Scientist: The target is Si:dkeyp-80c12.8 from Danio: MKKLCAVCILVIFTHDLARVSYTVMALKCNLCISKGTSLQCTPSVQTCFGSFDVCTHIQLRPQILGSASIRSCMTRSFCLIYTLNEDVNATCCNTDLCN

The starting antibody Fv, with its heavy chain (HC) and light chain (LC) each numbered sequentially, is: VH: QVQLVQSGAEVKKPGASVKVSCKASGYNFTSYILSWVRQAPGQGLEWMGVIFPGLTPKYAQKLQGRVTMTTDTSTSTAYMELRSLRSDDTAVYYCARDGDPGLDVWGQGTTVTVSS VL: DIQMTQSPSSLSASVGDRVTITCRASEDVQNWLSWYQQKPGKAPKLLIYAASKLHTGVPSRFSGSGSGTDFTLTISSLQPEDFATYYCQQTTLPSTFGQGTKLEIK

Structure prediction before any mutation:
């Protein structure tokens, strides 16, 4: 099966207008969603594509809104926006499985 | 056409305040962080802080207590106010959109001169 | 706040030379580092983000490398239009810029 032909398809269909990136820059992040009194979950691996080039770990502050956490791929800008939200603890990082 | 247009040059005396505006167009203003950066004459870039509409700004520690950043989403305009001006606040002040790759769109800069 | 130290503060080079500018962070910033070019009287222009990724429209002679605390911007074959000052920025919050490196041609 030619999953790698995403590069070939890009070249064939987008003869290019601008700079064409044929390389798939696949950051891998932990994917884990939990709720309730436990923030534990068994993460799976999420492959990030396009502008989703950051791993995030967002935790609702229990004293404010109860318990929940998310680990996933995210865009840098959205992840930074969460770091500005005082109702959450958010971390953002750019290496495989760093969350 | 993504664009940030800033207010005009200002001359101030020490102890005064200045408020610089930055009007955004060509993109969804409420979806991006906006950064403020200044540059004193002949010096490097200095990060001042960021704002996202509806959230609390984050400031450089050096400026904490003297700076206030705000937005008006009805006009897609950001504001940076610097109070208790000193001569070493003389600089060009930039606003810049913080896109996913980084500060990818910059305003033209606003010169603020603080002199007695 | 994380301090960013660039070196050299200035350098002169000839067209066609390979130029290297370095940036050191006082703390580990992983790959959260951008490089900017600024010409006199103009706003800075983004060149490199995430330490090594080339921004759209930037010539391929520019490249970035490094992670953690030590980062490098390389211009593989210097062109006359590359006369400028270069800044690194660590892009965590609060963010900080390096002091700049002035590149003079010839």
């Amino acid at each position: 099966m030619k999953k790698l032909c995403a590069v070939c398809i890009l070249v064939i269909f987008t003869h290019d207008l601008a700079r064409v990136s044929y390389t798939v820059m696949a950051l891998k992040c932990n994917l884990c969603i939990s709720k309730g009194t436990s923030l534990q979950c068994t993460p799976s691996v999420q492959t990030c594509f396009g502008s989703f080039d950051v791993c995030t770990h967002i935790q609702l502050r229990p004293q404010i809104l109860g318990s929940a956490s998310i680990r996933s791929c995210m865009t840098r800008s959205f992840c930074l926006i969460y770091t500005l939200n005082e109702d959450v603890n958010a971390t953002c990082c750019n290496t495989d499985l760093c969350n | 056409q993504v664009q940030l247009v800033q207010s005009g040059a200002e001359v101030k005396k020490p102890g005064a305040s200045v408020k610089v505006s930055c009007k955004a167009s060509g993109y969804n203003f409420t979806s991006y962080i906006l950064s403020w950066v200044r540059q004193a004459p002949g010096q490097g870039l200095e990060w001042m802080g960021v704002i996202f509409p509806g959230l609390t700004p984050k400031y450089a520690q050096k400026l904490q207590g003297r700076v206030t950043m705000t937005t008006d989403t009805s006009t897609s305009t950001a504001y940076m106010e610097l109070r208790s001006l000193r001569s070493d606040d003389t600089a060009v002040y930039y606003c810049a959109r913080d896109g996913d790759p980084g500060l990818d769109v910059w305003g033209q800069g606003t010169t603020v001169t603080v002199s007695s | 706040d994380i301090q960013m130290t660039q070196s050299p503060s200035s350098l002169s080079a000839s067209v066609g030379d390979r130029v290297t500018i370095t940036c050191r962070a006082s703390e580990d910033v992983q790959n959260w580092l951008s490089w900017y070019q600024q010409k006199p009287g103009k706003a800075p222009k983004l060149l490199i983000y995430a330490a090594s990724k080339l921004h759209t429209g930037v010539p391929s002679r520019f490249s970035g490398s490094g992670s953690g605390t030590d980062f490098t911007l390389t211009i593989s074959s210097l062109q006359p239009e590359d006369f400028a000052t270069y800044y690194c920025q660590q892009t965590t919050l609060p963010s900080t810029f390096g002091q700049g490196t002035k590149l003079e041609i010839k």

Colleague: All structures and binding changes here are computed predictions rather than measurements.

Scientist: What does the first step, HC S31D, do?

Colleague: It ranks about the same, so the starting design remains the incumbent. HC Ser31 in CDR-H1 only grazes target Ile81, and aspartate just brushes target Phe78 and Ile81. The position seems too peripheral for the charge to matter.

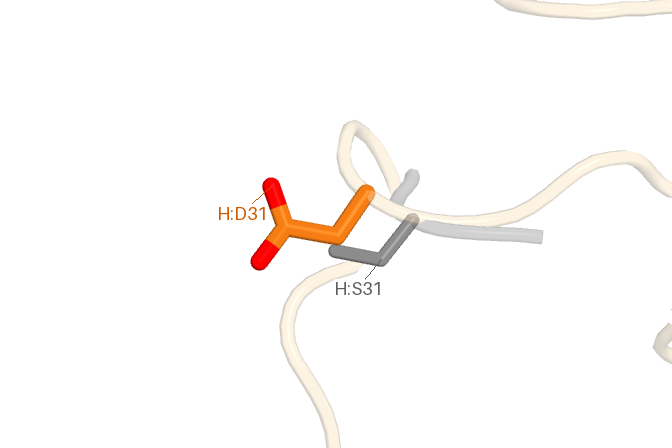
HC S31D is shown with the old side chain gray and the new one orange; target residues, blue in close-ups, are too distant to appear here. Dashes in these pictures mark polar contacts in a single prediction; some don't hold up in repeat predictions, and the text doesn't count them.

Scientist: What about HC D100N, in CDR-H3?

Colleague: Predicted affinity decreases. HC Asp100 rests against target Thr75 and hydrogen-bonds to Thr75 and Ser77, including the Ser77 backbone. A carboxylate probably accepts these bonds better than a neutral amide, but the variant has no reliable pose to confirm that.

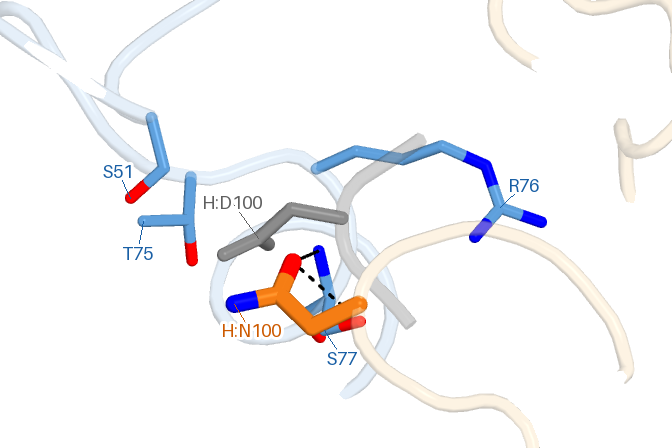
HC D100N is shown with target Ser51, Thr75, Arg76 and Ser77.

Scientist: And HC F52K, in CDR-H2?

Colleague: That ranks far worse. HC Phe52 lies against target Ile81, and the lysine variant cannot be placed with confidence. A flexible, charged side chain is presumably a poor substitute for a ring on this hydrophobic part of the target helix.

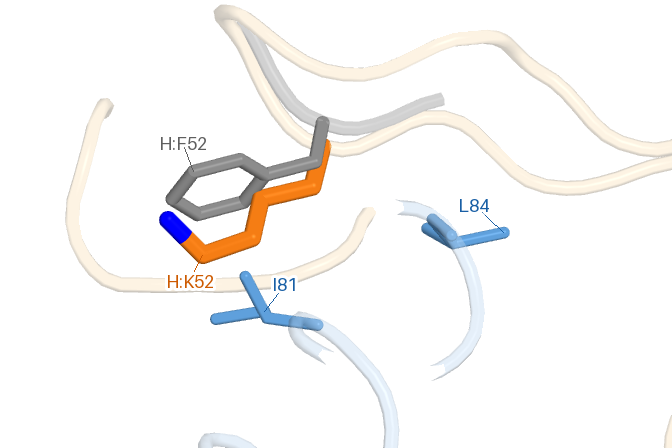
HC F52K, laid onto the earlier design's pose, is shown with target Ile81 and Leu84.

Scientist: How does HC D100R fare?

Colleague: The modelled interaction gets far weaker, and the pose is uncertain. Arginine is long, positive and a hydrogen-bond donor, so it is unlikely to replace aspartate at target Thr75 and Ser77. Reversing the charge costs more than removing it, though bulk may contribute too.

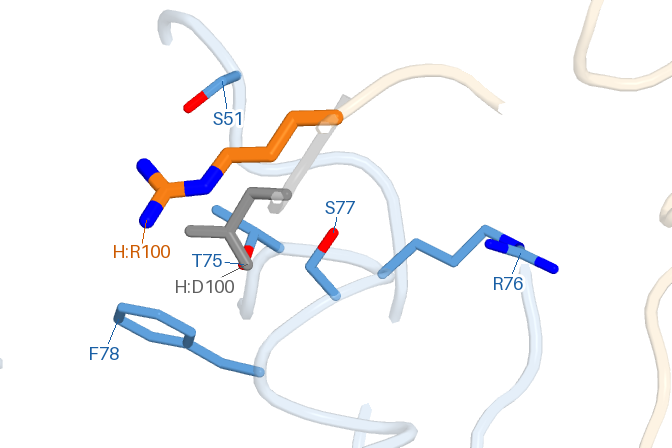
HC D100R is shown with target Thr75, Arg76, Ser77 and Phe78.

Scientist: What happens with HC D98G?

Colleague: It ranks worse. HC Asp98 in CDR-H3 forms a salt bridge with target Arg76, whereas glycine makes no lasting contact. LC Asn31 gains a hydrogen bond to that arginine, but bonds from HC Gly99 to target Arg76 and from HC Asp100 to target Ser77 disappear, as does LC Trp32's contact with target Val54. Glycine may loosen the loop as well as remove its charge.

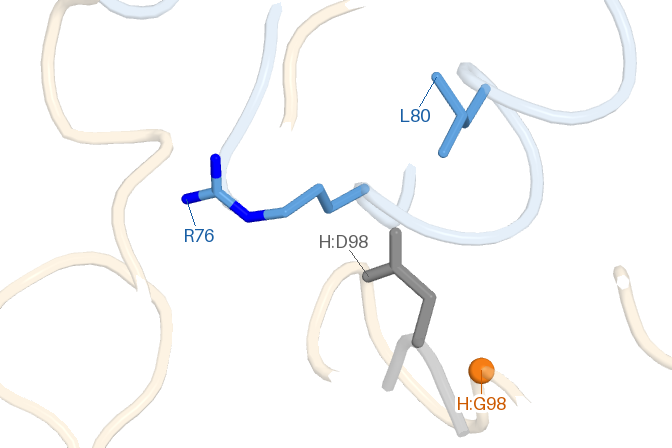
HC D98G is shown with target Arg76 and Leu80.

Scientist: And HC I33R, in CDR-H1?

Colleague: Predicted affinity decreases sharply. HC Ile33 sits against target Leu80, Ile81 and Leu84, a hydrophobic face of the helix. The variant yields no dependable pose, but burying a charge there would probably be costly.

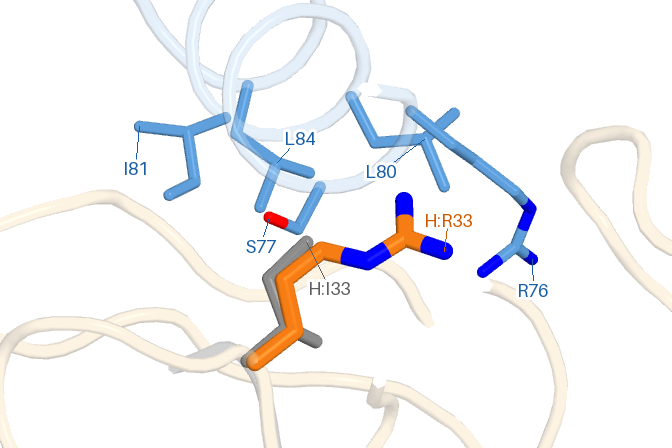
HC I33R, laid onto the earlier design's pose, is shown with target Arg76, Ser77, Leu80, Ile81 and Leu84.

Scientist: What does HC G99I do?

Colleague: It ranks far worse, so the starting design is still the incumbent. HC Gly99 in CDR-H3 hydrogen-bonds through its backbone to target Arg76. The variant's placement is unclear; a branched side chain may crowd the interface or disfavor the backbone shape that bond needs.

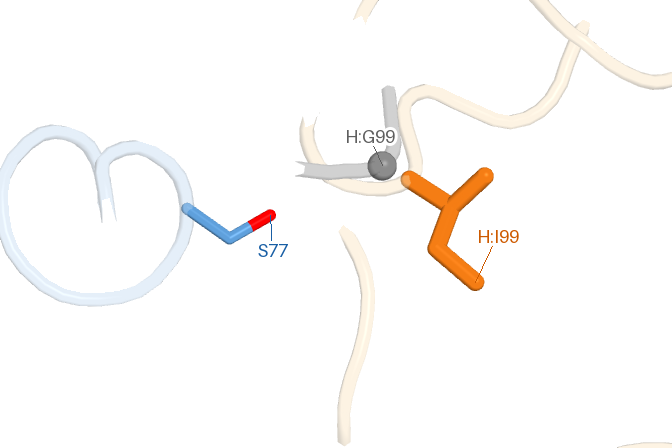
HC G99I is shown with target Ser77.

Scientist: How about HC F52H?

Colleague: This ranks better and becomes the incumbent. Histidine keeps phenylalanine's contact with target Ile81, and HC Leu55 now reaches that residue too. Given the lysine result, a flat ring seems to suit the position.

The contacts don't fully explain the gain, though. HC Ile33 loses target Leu84, LC Trp32 loses target Leu80, the salt bridge from HC Asp98 to target Arg76 disappears, and HC Asp100 comes near target Asp53, another negative charge.

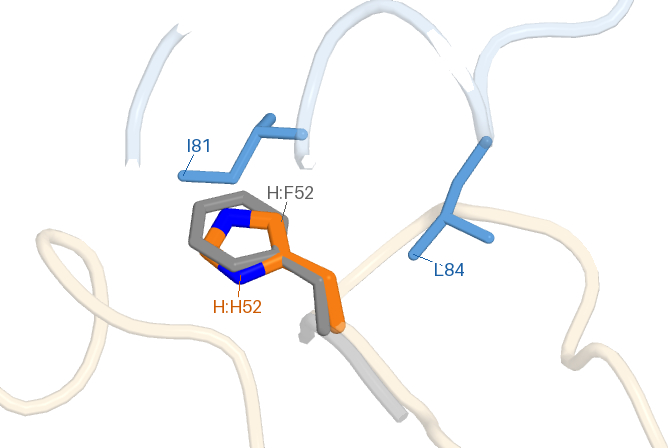
HC F52H is shown with target Ile81 and Leu84.

Scientist: What comes of LC W32F, in CDR-L1?

Colleague: Predicted affinity increases, and the edit is carried forward. In the incumbent, LC Trp32 contacts target Val54, Arg76, Cys93 and Asn94; phenylalanine trades Arg76 for Cys92 and keeps the rest. HC Asp98 regains its salt bridge, while LC Gln30 meets target Cys93 and bonds to the Asn94 backbone. Against that, LC Asn31 loses a hydrogen bond to target Asn94, and LC Thr91 loses one to target Arg76. The smaller ring may let the neighboring loops settle more favorably.

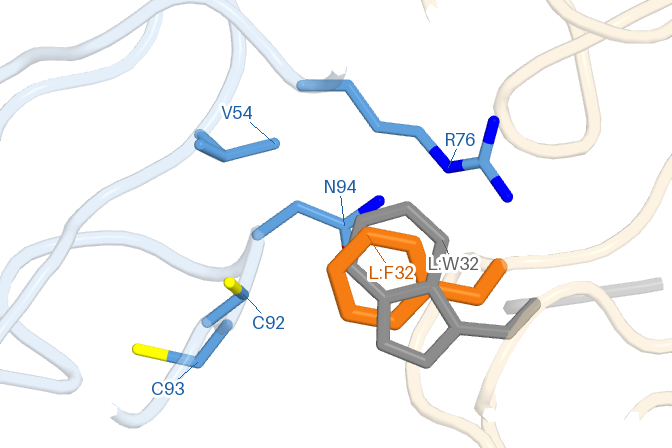
LC W32F is shown with target Val54, Arg76, Cys92, Cys93 and Asn94.

Scientist: And HC L55M, in CDR-H2?

Colleague: The modelled interaction is essentially unchanged, so leucine stays. HC Leu55 touches target Ile81, Leu84 and Asn85. Methionine gives up Ile81, while HC Thr56 gains a backbone-to-backbone hydrogen bond with target Leu84. The loss and gain may cancel.

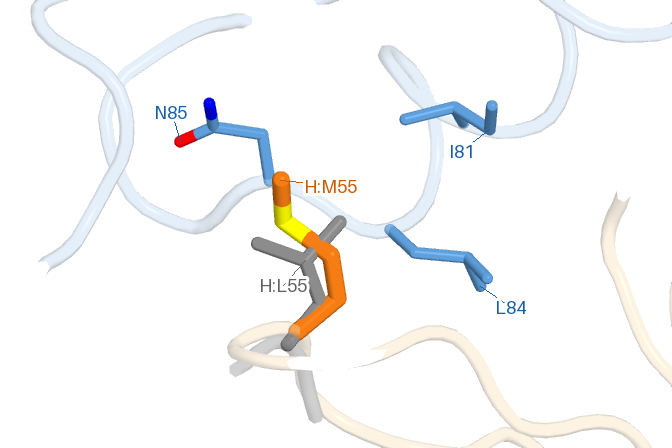
HC L55M is shown with target Ile81, Leu84 and Asn85, with the old binder laid onto the new pose.

Scientist: What about LC N31Y?

Colleague: The modelled interaction gets stronger, making this the incumbent. LC Asn31 in CDR-L1 holds target Asn94 through a backbone hydrogen bond. Tyrosine preserves that bond and also lies against target Asn94 and Thr95. Its broad ring probably helps by covering more of this target loop.

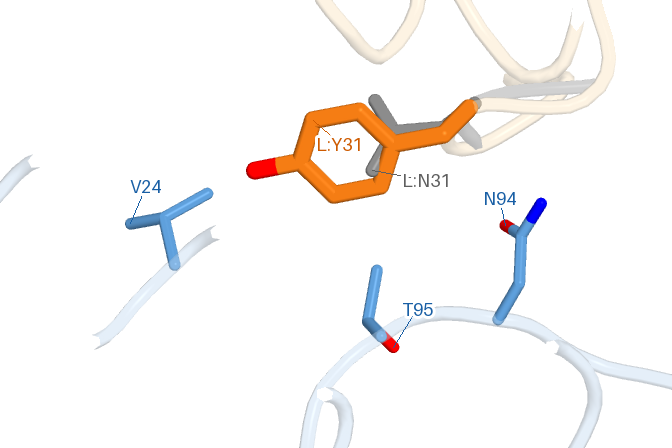
LC N31Y is shown with target Val24, Asn94 and Thr95.

Scientist: How does HC S31D fare on this incumbent?

Colleague: Predicted affinity again holds about level, and serine stays. HC Ser31 skims target Ser77 and Ile81, and aspartate adds only a glancing contact with Phe78. That still fits a position on the rim of the interface.

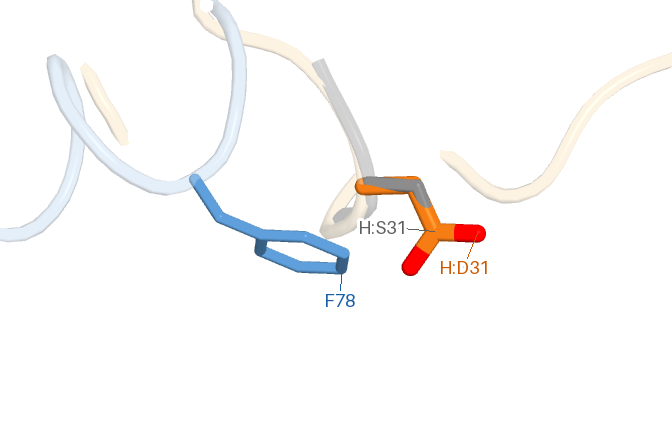
HC S31D is shown with target Phe78.

Scientist: What does LC F32S do?

Colleague: That step ranks far worse. LC Phe32 covers target Val54, Cys92, Cys93 and Asn94, whereas serine offers only a hydrogen bond to Asn94. Although phenylalanine outranks tryptophan, shrinking to a small polar side chain apparently sacrifices too much packing.

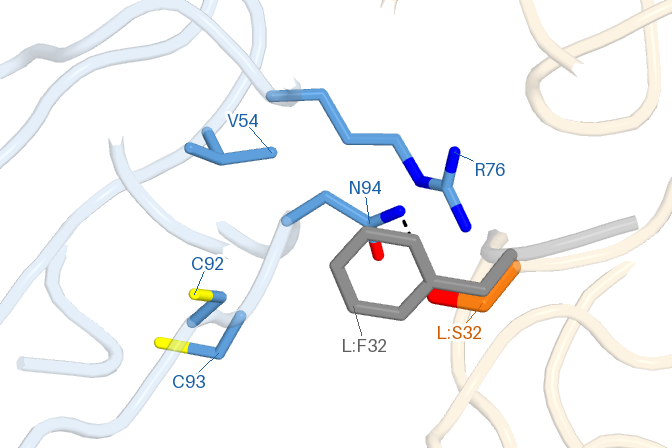
LC F32S is shown with target Val54, Arg76, Cys92, Cys93 and Asn94.

Scientist: And LC T91S, in CDR-L3?

Colleague: It ranks about the same, and the incumbent keeps threonine. Both residues bond to target Arg76 through the backbone, which probably explains why losing a methyl group matters little. LC Phe32 gains contact with that arginine, without evident benefit.

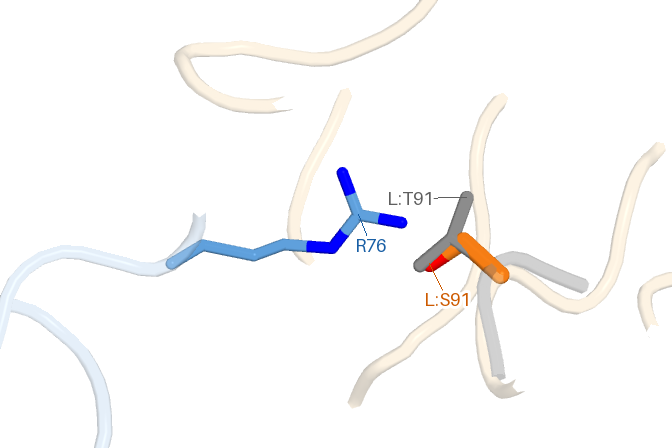
LC T91S is shown with target Arg76.

Scientist: What happens with LC Y31D?

Colleague: Predicted affinity decreases greatly, so tyrosine stays. Aspartate still touches and hydrogen-bonds to target Asn94, but lacks tyrosine's backbone bond and its contact with Thr95. LC Gln30 also loses target Thr95, and the backbones of HC Gly99 and Asp100 lose their bonds to target Arg76 and Ser77, respectively. New contacts elsewhere with target Thr75, Leu84 and Cys92 don't compensate. Losing the ring, adding the charge, or both may shift the wider interface.

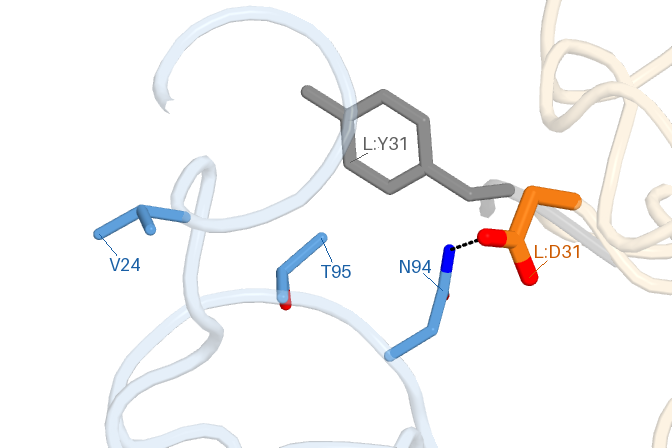
LC Y31D is shown with target Val24, Asn94 and Thr95.

Scientist: Which design is best overall?

Colleague: The one carrying HC F52H and LC N31Y/W32F. It ranks far better than the start, and its interface is predicted with confidence: VH: QVQLVQSGAEVKKPGASVKVSCKASGYNFTSYILSWVRQAPGQGLEWMGVIHPGLTPKYAQKLQGRVTMTTDTSTSTAYMELRSLRSDDTAVYYCARDGDPGLDVWGQGTTVTVSS VL: DIQMTQSPSSLSASVGDRVTITCRASEDVQYFLSWYQQKPGKAPKLLIYAASKLHTGVPSRFSGSGSGTDFTLTISSLQPEDFATYYCQQTTLPSTFGQGTKLEIK

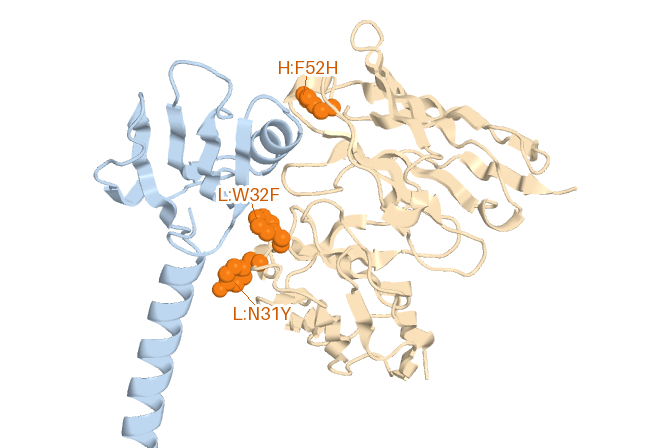
The final complex is shown with the target pale blue, the binder pale orange and the side chains that differ from the start as orange spheres.

Scientist: So what does this target want from a binder?

Colleague: Along the target's helical face of Leu80, Ile81 and Leu84, the predictions favor hydrophobic side chains at HC 33 and 55, and a ring at HC 52, with histidine ahead of phenylalanine. Around target Arg76 and Ser77, they favor keeping HC Asp98, Gly99 and Asp100, which supply a salt bridge and hydrogen bonds. Over target Val54 and Cys92 to Thr95, they favor aromatic rings: tyrosine at LC 31 and phenylalanine at LC 32. LC Lys53 also pairs with target Asp53, though no step tests its contribution.

The edits tried at HC 31, HC 55 and LC 91 make little predicted difference. The predictions argue against lysine at HC 52, arginine at HC 33, losing either of those CDR-H3 aspartates, adding bulk at HC 99, or replacing either of those light-chain rings with a small polar or acidic side chain.